Exploring a minibinder for proteasome assembly chaperone 3

The target is proteasome assembly chaperone 3 from a Candidatus Bathyarchaeota archaeon.

Target sequence: MVVDVALHNTKILYKEVTEEGVPLSARIIELKNSYIVLLSEGAENLGTLAVSIPSRLEISRLPLSSVLLGERNRMIARLIAERLAALTGKMVLVSVFIRTLDEAKAGRIFIRLLEKILREEGEKPSES

Starting minibinder: QKSASDKFEKYLKEAAKYKNEDVRTLYIAAGLLFKNAISNGDGDDADADADDDDDDSAFKIFEQLFKNVQKFAKRFEKAEKKEKKEKKQ

This is the structural model for those sequences.
């Protein structure tokens, strides 16, 4: 309830697909200065959480991304966060929750979902 | 030895100290995602086996999350300050 109120004025983008009977979903919560991204197999749930900054400049030898929580799928979470931060130019927080699917396969499906969401958002008629 | 609720409140108060909106957003988003996962996730389902250790486990996970968020936030601030210095030179 409080979370819903706090996010009331934010844009939420969502897509899902079923792969071999297994549901996969991508939800993007767009904030003024960042994206929060939920990537889930099955019911939406918090998985391994990673953050990335945009790749404008590497300052102080810092890696672009870091895993904040979780032990599974750490590389996929970081990879997706880095890719989205580069594409959007904003800080990205990514949660990856995979239960039964092969990690590489799920990662490719999640990336395809995210690219489809972002392409459709960029193709919307604008009030230019 | 404090409850998870007291520790969560302390971390939210720490987020409020930051004037940088990106840092505050990181703290708030990570904290809300974690709180939602505890409330709706397997943690509640596991209460049948629960004893004091289950509370300690969620508590330790939260402390780990918040420590990592704080560490990343400090790295982000340091990078911003360095970028500003280079522009002035």

The structures are computer models, and every verdict on whether binding strengthens, weakens or holds steady is calculated rather than measured.

What happens when the starting binder takes p.Asp22Tyr in helix 2 and p.Asp45Gly in helix 3? Predicted affinity rises sharply, and this mutant becomes the running best. Asp22 hydrogen-bonded to target Asn33, whereas Tyr22 rests against Asn33, Leu57 and Met91, so a ring plausibly suits this partly greasy patch. Asp45 had no lasting contact, and Gly45 just brushes target Asn45. Either substitution could contribute.

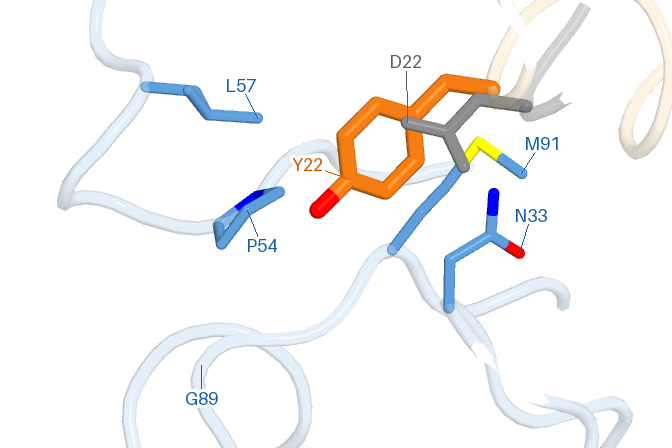
The p.Asp22Tyr site, old side chain in gray and new in orange, with target residues including Asn33, Leu57 and Met91 in blue. These views use one predicted model apiece and draw its polar contacts as dashes; some don't hold up in repeat predictions, and the text doesn't count them.

How does the binder respond to p.Leu26Arg in helix 2 with p.Glu80Trp in helix 4? Predicted affinity falls steeply, and no reliable complex emerges. Leu26 lay against target Val51 and Met91, a hydrophobic surface where burying a charge would probably be costly. Glu80 only grazed target Ile59.

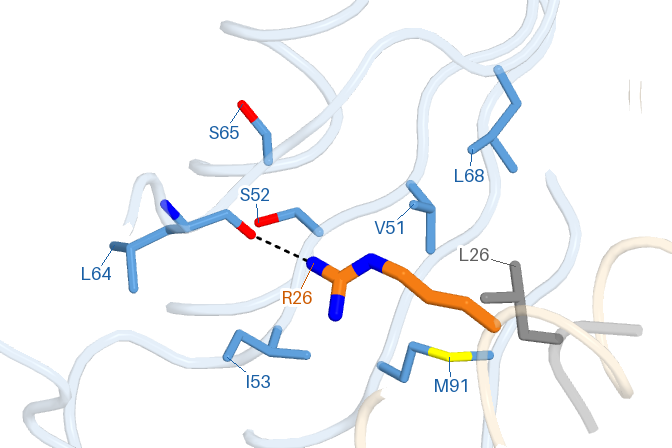
The p.Leu26Arg substitution beside target Val51, Ile53, Leu68 and Met91.

What about p.Leu26His, paired with p.Arg75Lys in helix 4? Again predicted affinity falls a long way, and the binder's placement is uncertain. Histidine's polar ring seems a poor stand-in for leucine against target Val51 and Met91. Arg75 had only glancing contacts, including target Pro63 and Ser65, but its replacement may also matter.

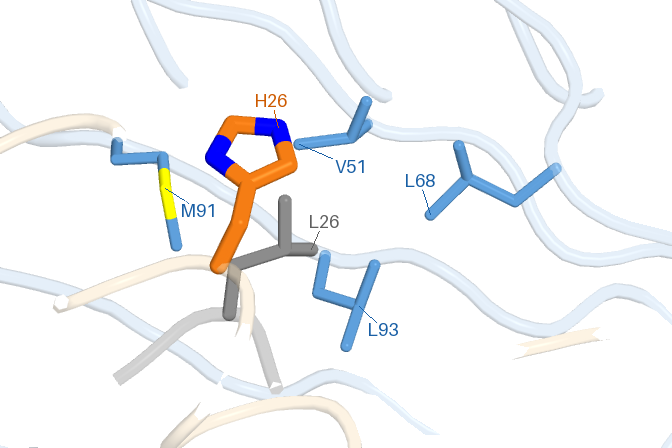
The p.Leu26His substitution with target Val51, Leu68, Met91 and Leu93.

Where do p.Phe34Val in helix 2 and p.Phe76Tyr in helix 4 lead? Predicted affinity rises, making this the running best. Val34 preserves the contact with target Leu69 using less bulk. Tyr76 stays on target Ile53 and exchanges Ile59 for Leu64, while binder Tyr22 also reaches Ile53. Closer aromatic packing around that isoleucine may help, though the substitutions are not tested apart.

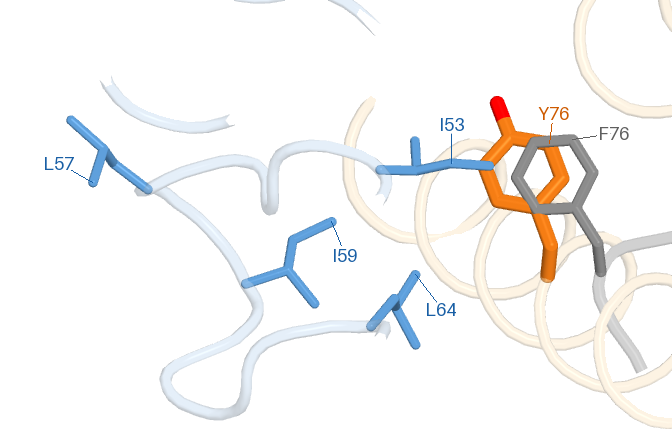
The p.Phe76Tyr substitution among target Ile53, Leu57, Ile59 and Leu64.

Does it matter if helix 2 takes p.Glu21Lys and helix 4 takes p.Ile61Val? Predicted affinity falls, so neither is kept. Lys21 skims target Asn33 as glutamate did, and Val61 still meets target Leu69. Binder Asp42 loses contact with target Asn45, but the contacts offer little explanation.

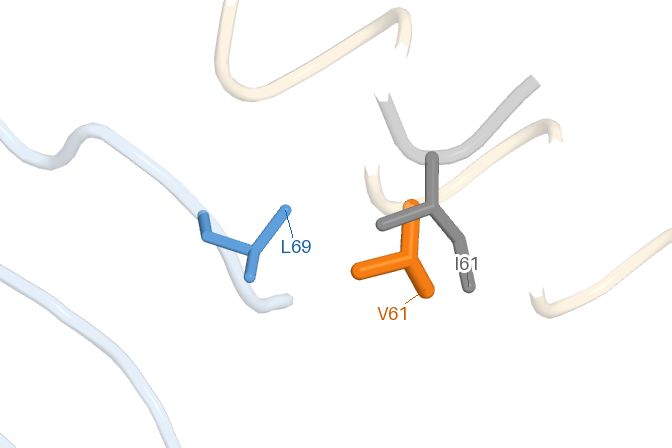
The p.Ile61Val substitution next to target Leu69.

What comes of p.Ala30Leu and p.Leu32Ala, both in helix 2? There is a large fall in predicted affinity, with no dependable binding arrangement. Ala30 sat just within reach of target Leu49, Leu68 and Leu93, where leucine might crowd the interface. Leu32 made only light contact around target Val3.

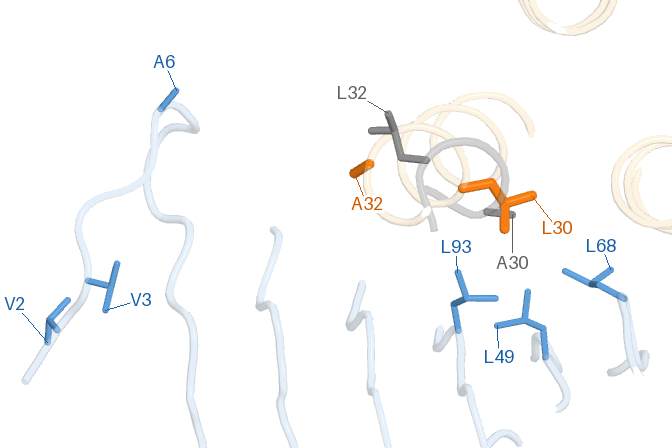
The p.Ala30Leu and p.Leu32Ala substitutions with target Val2, Val3, Leu49, Leu68 and Leu93.

How do p.Tyr22Glu and p.Leu33Gly fare in that same helix? Predicted affinity falls heavily, and the model cannot settle on a complex. Tyr22 covered target Asn33, Ile53 and Met91, and Leu33 covered target Ile36, Leu38 and Leu93. Both substitutions remove hydrophobic surface, and glycine may also loosen the helix.

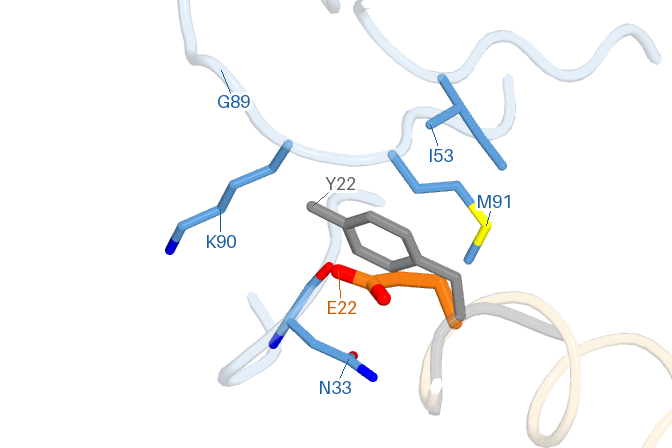
The p.Tyr22Glu substitution near target Asn33, Ile53 and Met91.

What follows from p.Glu21His together with p.Leu65Phe in helix 4? Predicted affinity falls sharply, leaving the docking in doubt. Glu21 was marginal to the interface, while Leu65 lightly touched target Leu49, Leu68 and Leu69. A rigid ring may not fit among those leucines.

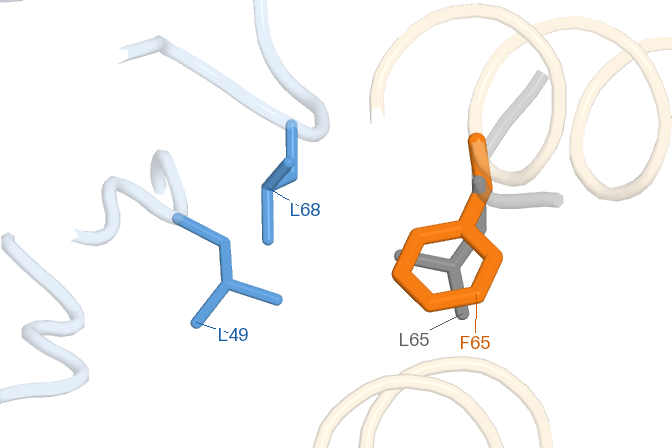
The p.Leu65Phe substitution beside target Leu49 and Leu68.

Suppose p.Thr25Lys, p.Asp44Ala and p.Tyr76Val alter helices 2, 3 and 4 together: what then? The fall in predicted affinity is large. Thr25 hydrogen-bonded to target Asn33 and leaned on Met91, but Lys25 holds neither. Ala44 gives up aspartate's contact with target Phe97, and Val76 hardly reaches target Ile53. The damage is probably shared among these sites.

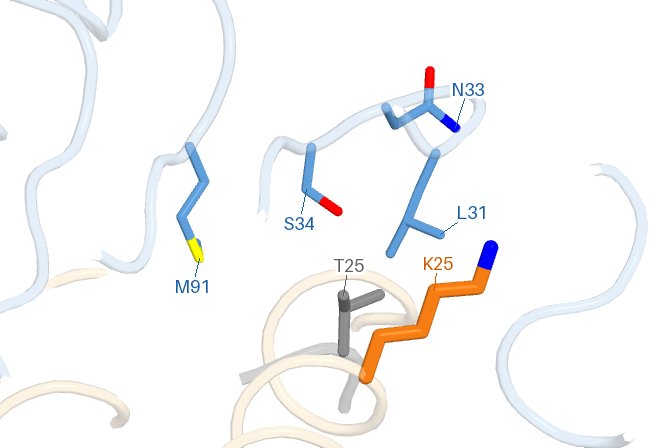
The p.Thr25Lys substitution with target Leu31, Asn33, Ser34 and Met91.

What is the effect of p.Glu21Ala with p.Phe72Gln in helix 4? Predicted affinity falls far, and no trustworthy complex is found. Phe72 spread across target Val51, Ile53, Leu64, Ser65 and Ser66. Flexible, polar glutamine is unlikely to cover that strand surface as well, making it a likelier cause than the peripheral Ala21.

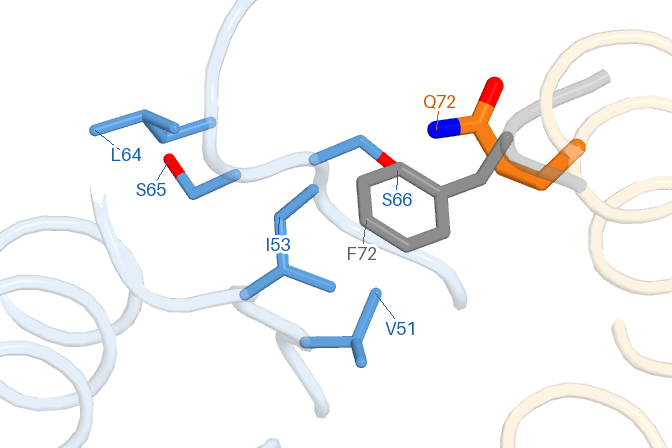
The p.Phe72Gln substitution with target Val51, Ile53, Leu64, Ser65 and Ser66.

How about p.Leu32Tyr in helix 2, p.Ala46Leu in helix 3 and p.Asp47Gly in the adjoining loop? Predicted affinity rises, and all three enter the running best. Where Ala46 only skirted the target, the binder's Leu46 nestles against the target's own Leu46 and Leu69. Binder Asp42 and Asp44 gain backbone hydrogen bonds with target Leu46 and Asn45, respectively, suggesting a better-seated helix 3. Gly47 removes a charge near target Glu71, which might also help, while Tyr32 remains marginal.

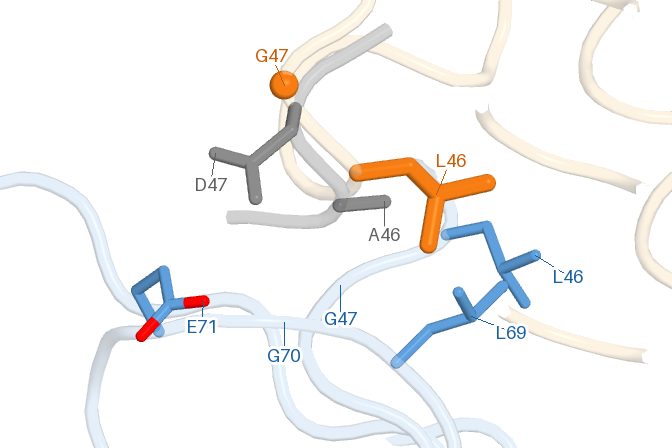
The p.Ala46Leu and p.Asp47Gly substitutions with target Leu46, Leu69, Gly70 and Glu71.

What do p.Leu26Gly, p.Leu46Ser and p.Arg75Trp do in combination? Predicted affinity falls steeply, without a convincing bound structure. Glycine and serine strip away the leucines that met target Val51 and Met91, and target Leu46 and Leu69. Tryptophan replaces an arginine that hydrogen-bonded to the backbone of target Ser65. Any of these could be costly.

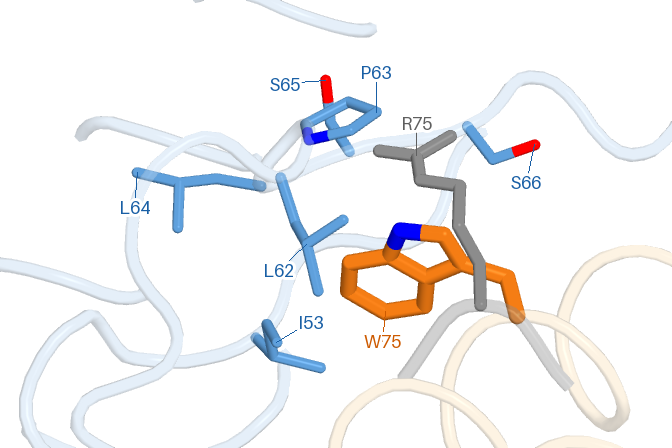
The p.Arg75Trp substitution near target Leu62, Pro63, Leu64 and Ser65.

How does a mutant with p.Glu21Gln, p.Asp44Pro and p.Tyr76Trp compare? Predicted affinity is essentially unchanged, and the running best stands. Trp76 keeps target Ile53 and trades Leu64 for Pro54, Ile59, Leu62 and Met91. Pro44 forfeits aspartate's hydrogen bonds to target Asn45, and Gln21 stays peripheral. Gains and losses may cancel.

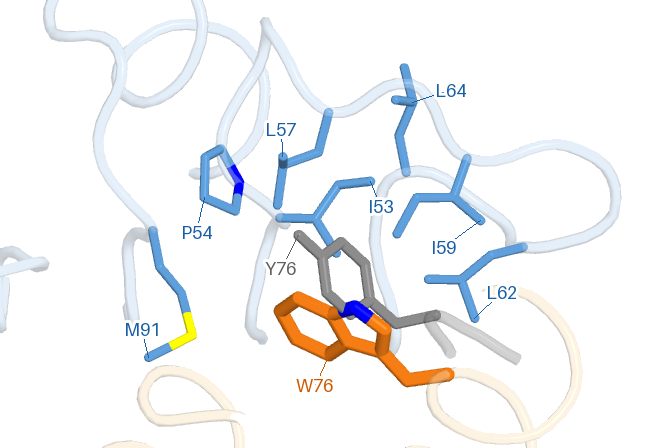
The p.Tyr76Trp substitution among target Ile53, Pro54, Ile59, Leu62 and Met91.

What results from p.Glu21His alongside p.Ala79Tyr in helix 4? Predicted affinity shows a large fall. His21 makes no lasting contact. Ala79 was only just touching target Leu57 and Leu64, whereas Tyr79 lands on target Ile53, which binder Tyr22 loses. The new ring may be displacing a useful one.

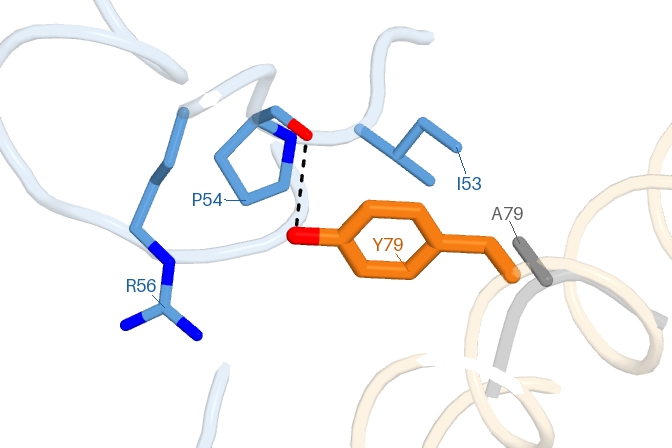
The p.Ala79Tyr substitution, with the old binder laid onto the new pose, near target Ile53, Pro54 and Arg56.

Where do p.Leu26Ile, p.Val34Ala and p.Asn68Tyr, this one in helix 4, take the design? Predicted affinity falls sharply, and the binder shifts position. Ile26 retains target Met91 but loses Val51, hinting that shape matters as well as greasiness. Ala34 lets go of target Leu69. Tyr68 still touches target Leu68 but lacks asparagine's hydrogen bond to its backbone.

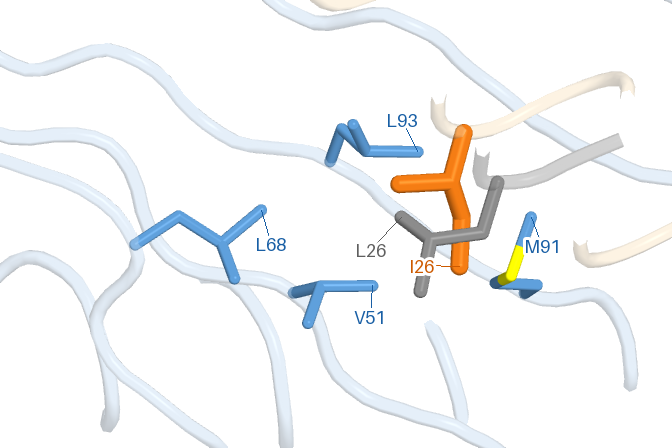
The p.Leu26Ile substitution with target Val51, Leu68, Met91 and Leu93.

What if p.Ala79Tyr comes with p.Glu21Gln and, in helix 3, p.Gly43Gln? Predicted affinity falls. This time Tyr79 hydrogen-bonds to the backbone of target Leu57 and lies against Ser60 and Leu62, and the Gln21 backbone bonds to target Asn33. However, Gln43 loses glycine's backbone bond to target Asn45, and binder Tyr22 again leaves Ile53. The added contacts apparently do not repay those disturbed.

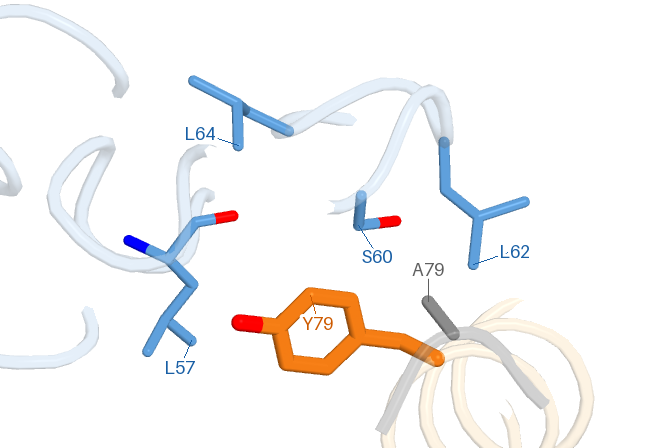
The p.Ala79Tyr substitution beside target Leu57, Ser60, Leu62 and Leu64.

How does the binder take p.Val34Leu, with p.Gln64Val and p.Phe72Ser in helix 4? Predicted affinity falls heavily, and the complex cannot be modelled with confidence. Val34 and Gln64 both bordered target Leu69. Serine removes the broad ring over target Val51 and Ile53, echoing the earlier glutamine, though the other substitutions may add to the loss.

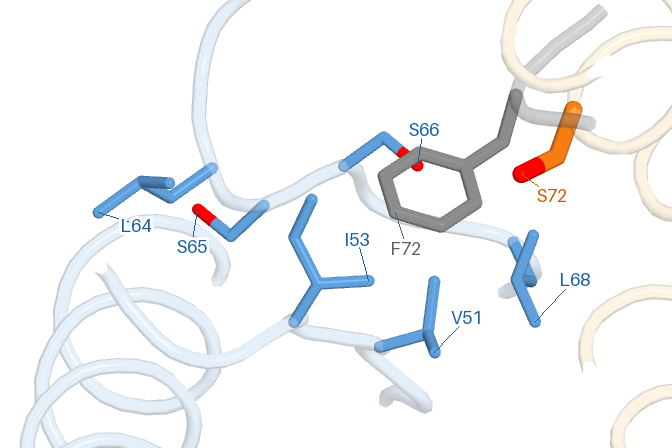
The p.Phe72Ser substitution with target Val51, Ile53, Leu64 and Ser66.

What difference do p.Tyr22Phe and p.Ala37Ser make in helix 2? Predicted affinity falls. Phe22 keeps target Asn33 and Met91 but not Ile53. Ser37 still meets target Leu46, yet several backbone bonds from helix 3 to target Asn45 and Leu46 disappear. A polar hydroxyl beside that leucine may unsettle the region, or the missing tyrosine hydroxyl may matter.

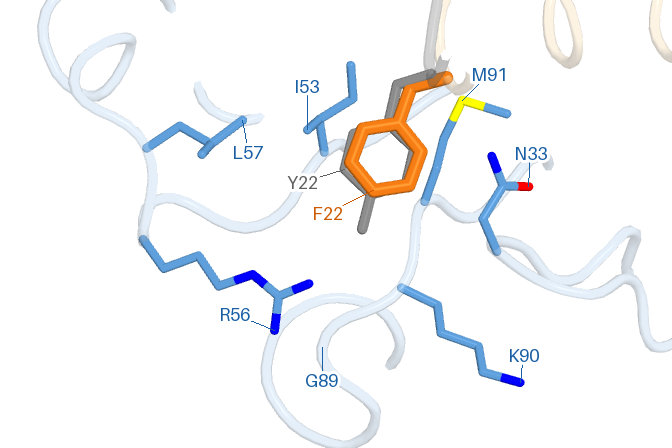
The p.Tyr22Phe substitution near target Asn33, Ile53, Leu57 and Met91.

And what of p.Ala30Leu with p.Val34Thr? The mutant suffers a large fall in predicted affinity. Leu30 now presses on target Leu93, but the more polar Thr34 loses target Leu69, and helix 3 sheds backbone bonds to target Asn45 and Leu46. As before, extra bulk at position 30 may prevent close seating.

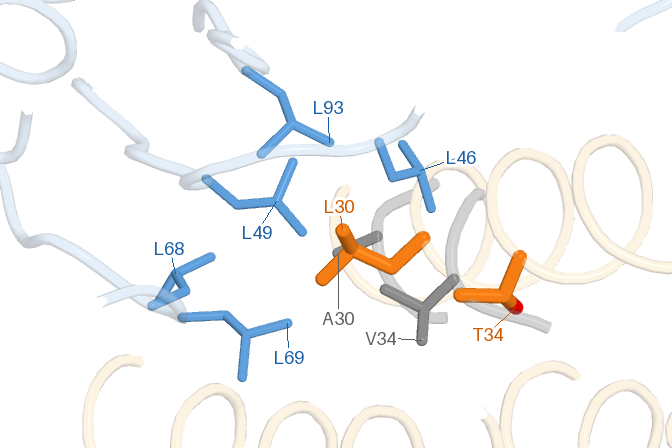
The p.Ala30Leu and p.Val34Thr substitutions with target Leu49, Leu68, Leu69 and Leu93.

The best design overall therefore carries p.Asp22Tyr, p.Leu32Tyr, p.Phe34Val, p.Asp45Gly, p.Ala46Leu, p.Asp47Gly and p.Phe76Tyr. Its predicted affinity is far above the starting binder's, and its interface is modelled with confidence.

Final sequence: QKSASDKFEKYLKEAAKYKNEYVRTLYIAAGYLVKNAISNGDGDGLGADADDDDDDSAFKIFEQLFKNVQKFAKRYEKAEKKEKKEKKQ

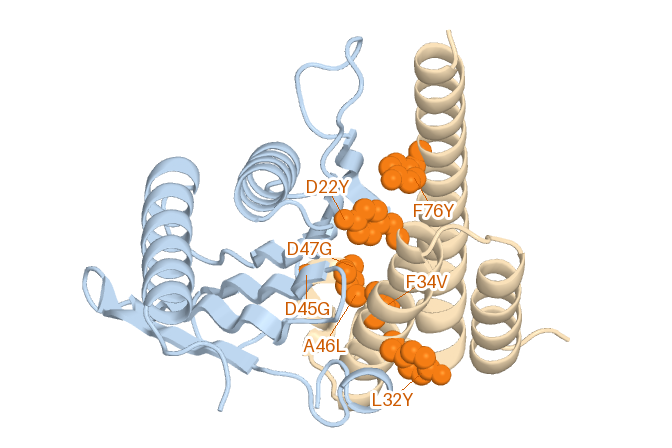
The final complex, with the target in pale blue, the binder in pale orange and side chains that differ from the start as orange spheres.

What does this target want from a binder? Since every mutant combines substitutions, the lessons are inferences. The predictions favor hydrophobic cover for the target's strands: binder Leu26 and Phe72 over Val51, aromatic Tyr22 and Tyr76 around Ile53, and binder Leu33 over Ile36 and Leu38. Tryptophan may also serve at position 76. They favor binder Val34 and Leu46 against target Leu69, with glycines at binder positions 43 and 45, where helix 3 bonds to the backbone side of the interface around target Asn45 and Leu46. Binder Thr25, Asn68 and Arg75 supply polar groups for target Asn33 and the backbones of Leu68 and Ser65.

The predictions disfavor polar or tiny replacements at binder positions 26, 33, 46 and 72, and extra bulk at positions 30, 65 and 79. They favor side chains that fill out the hydrophobic surface while leaving the neighboring rings and backbone hydrogen bonds in place.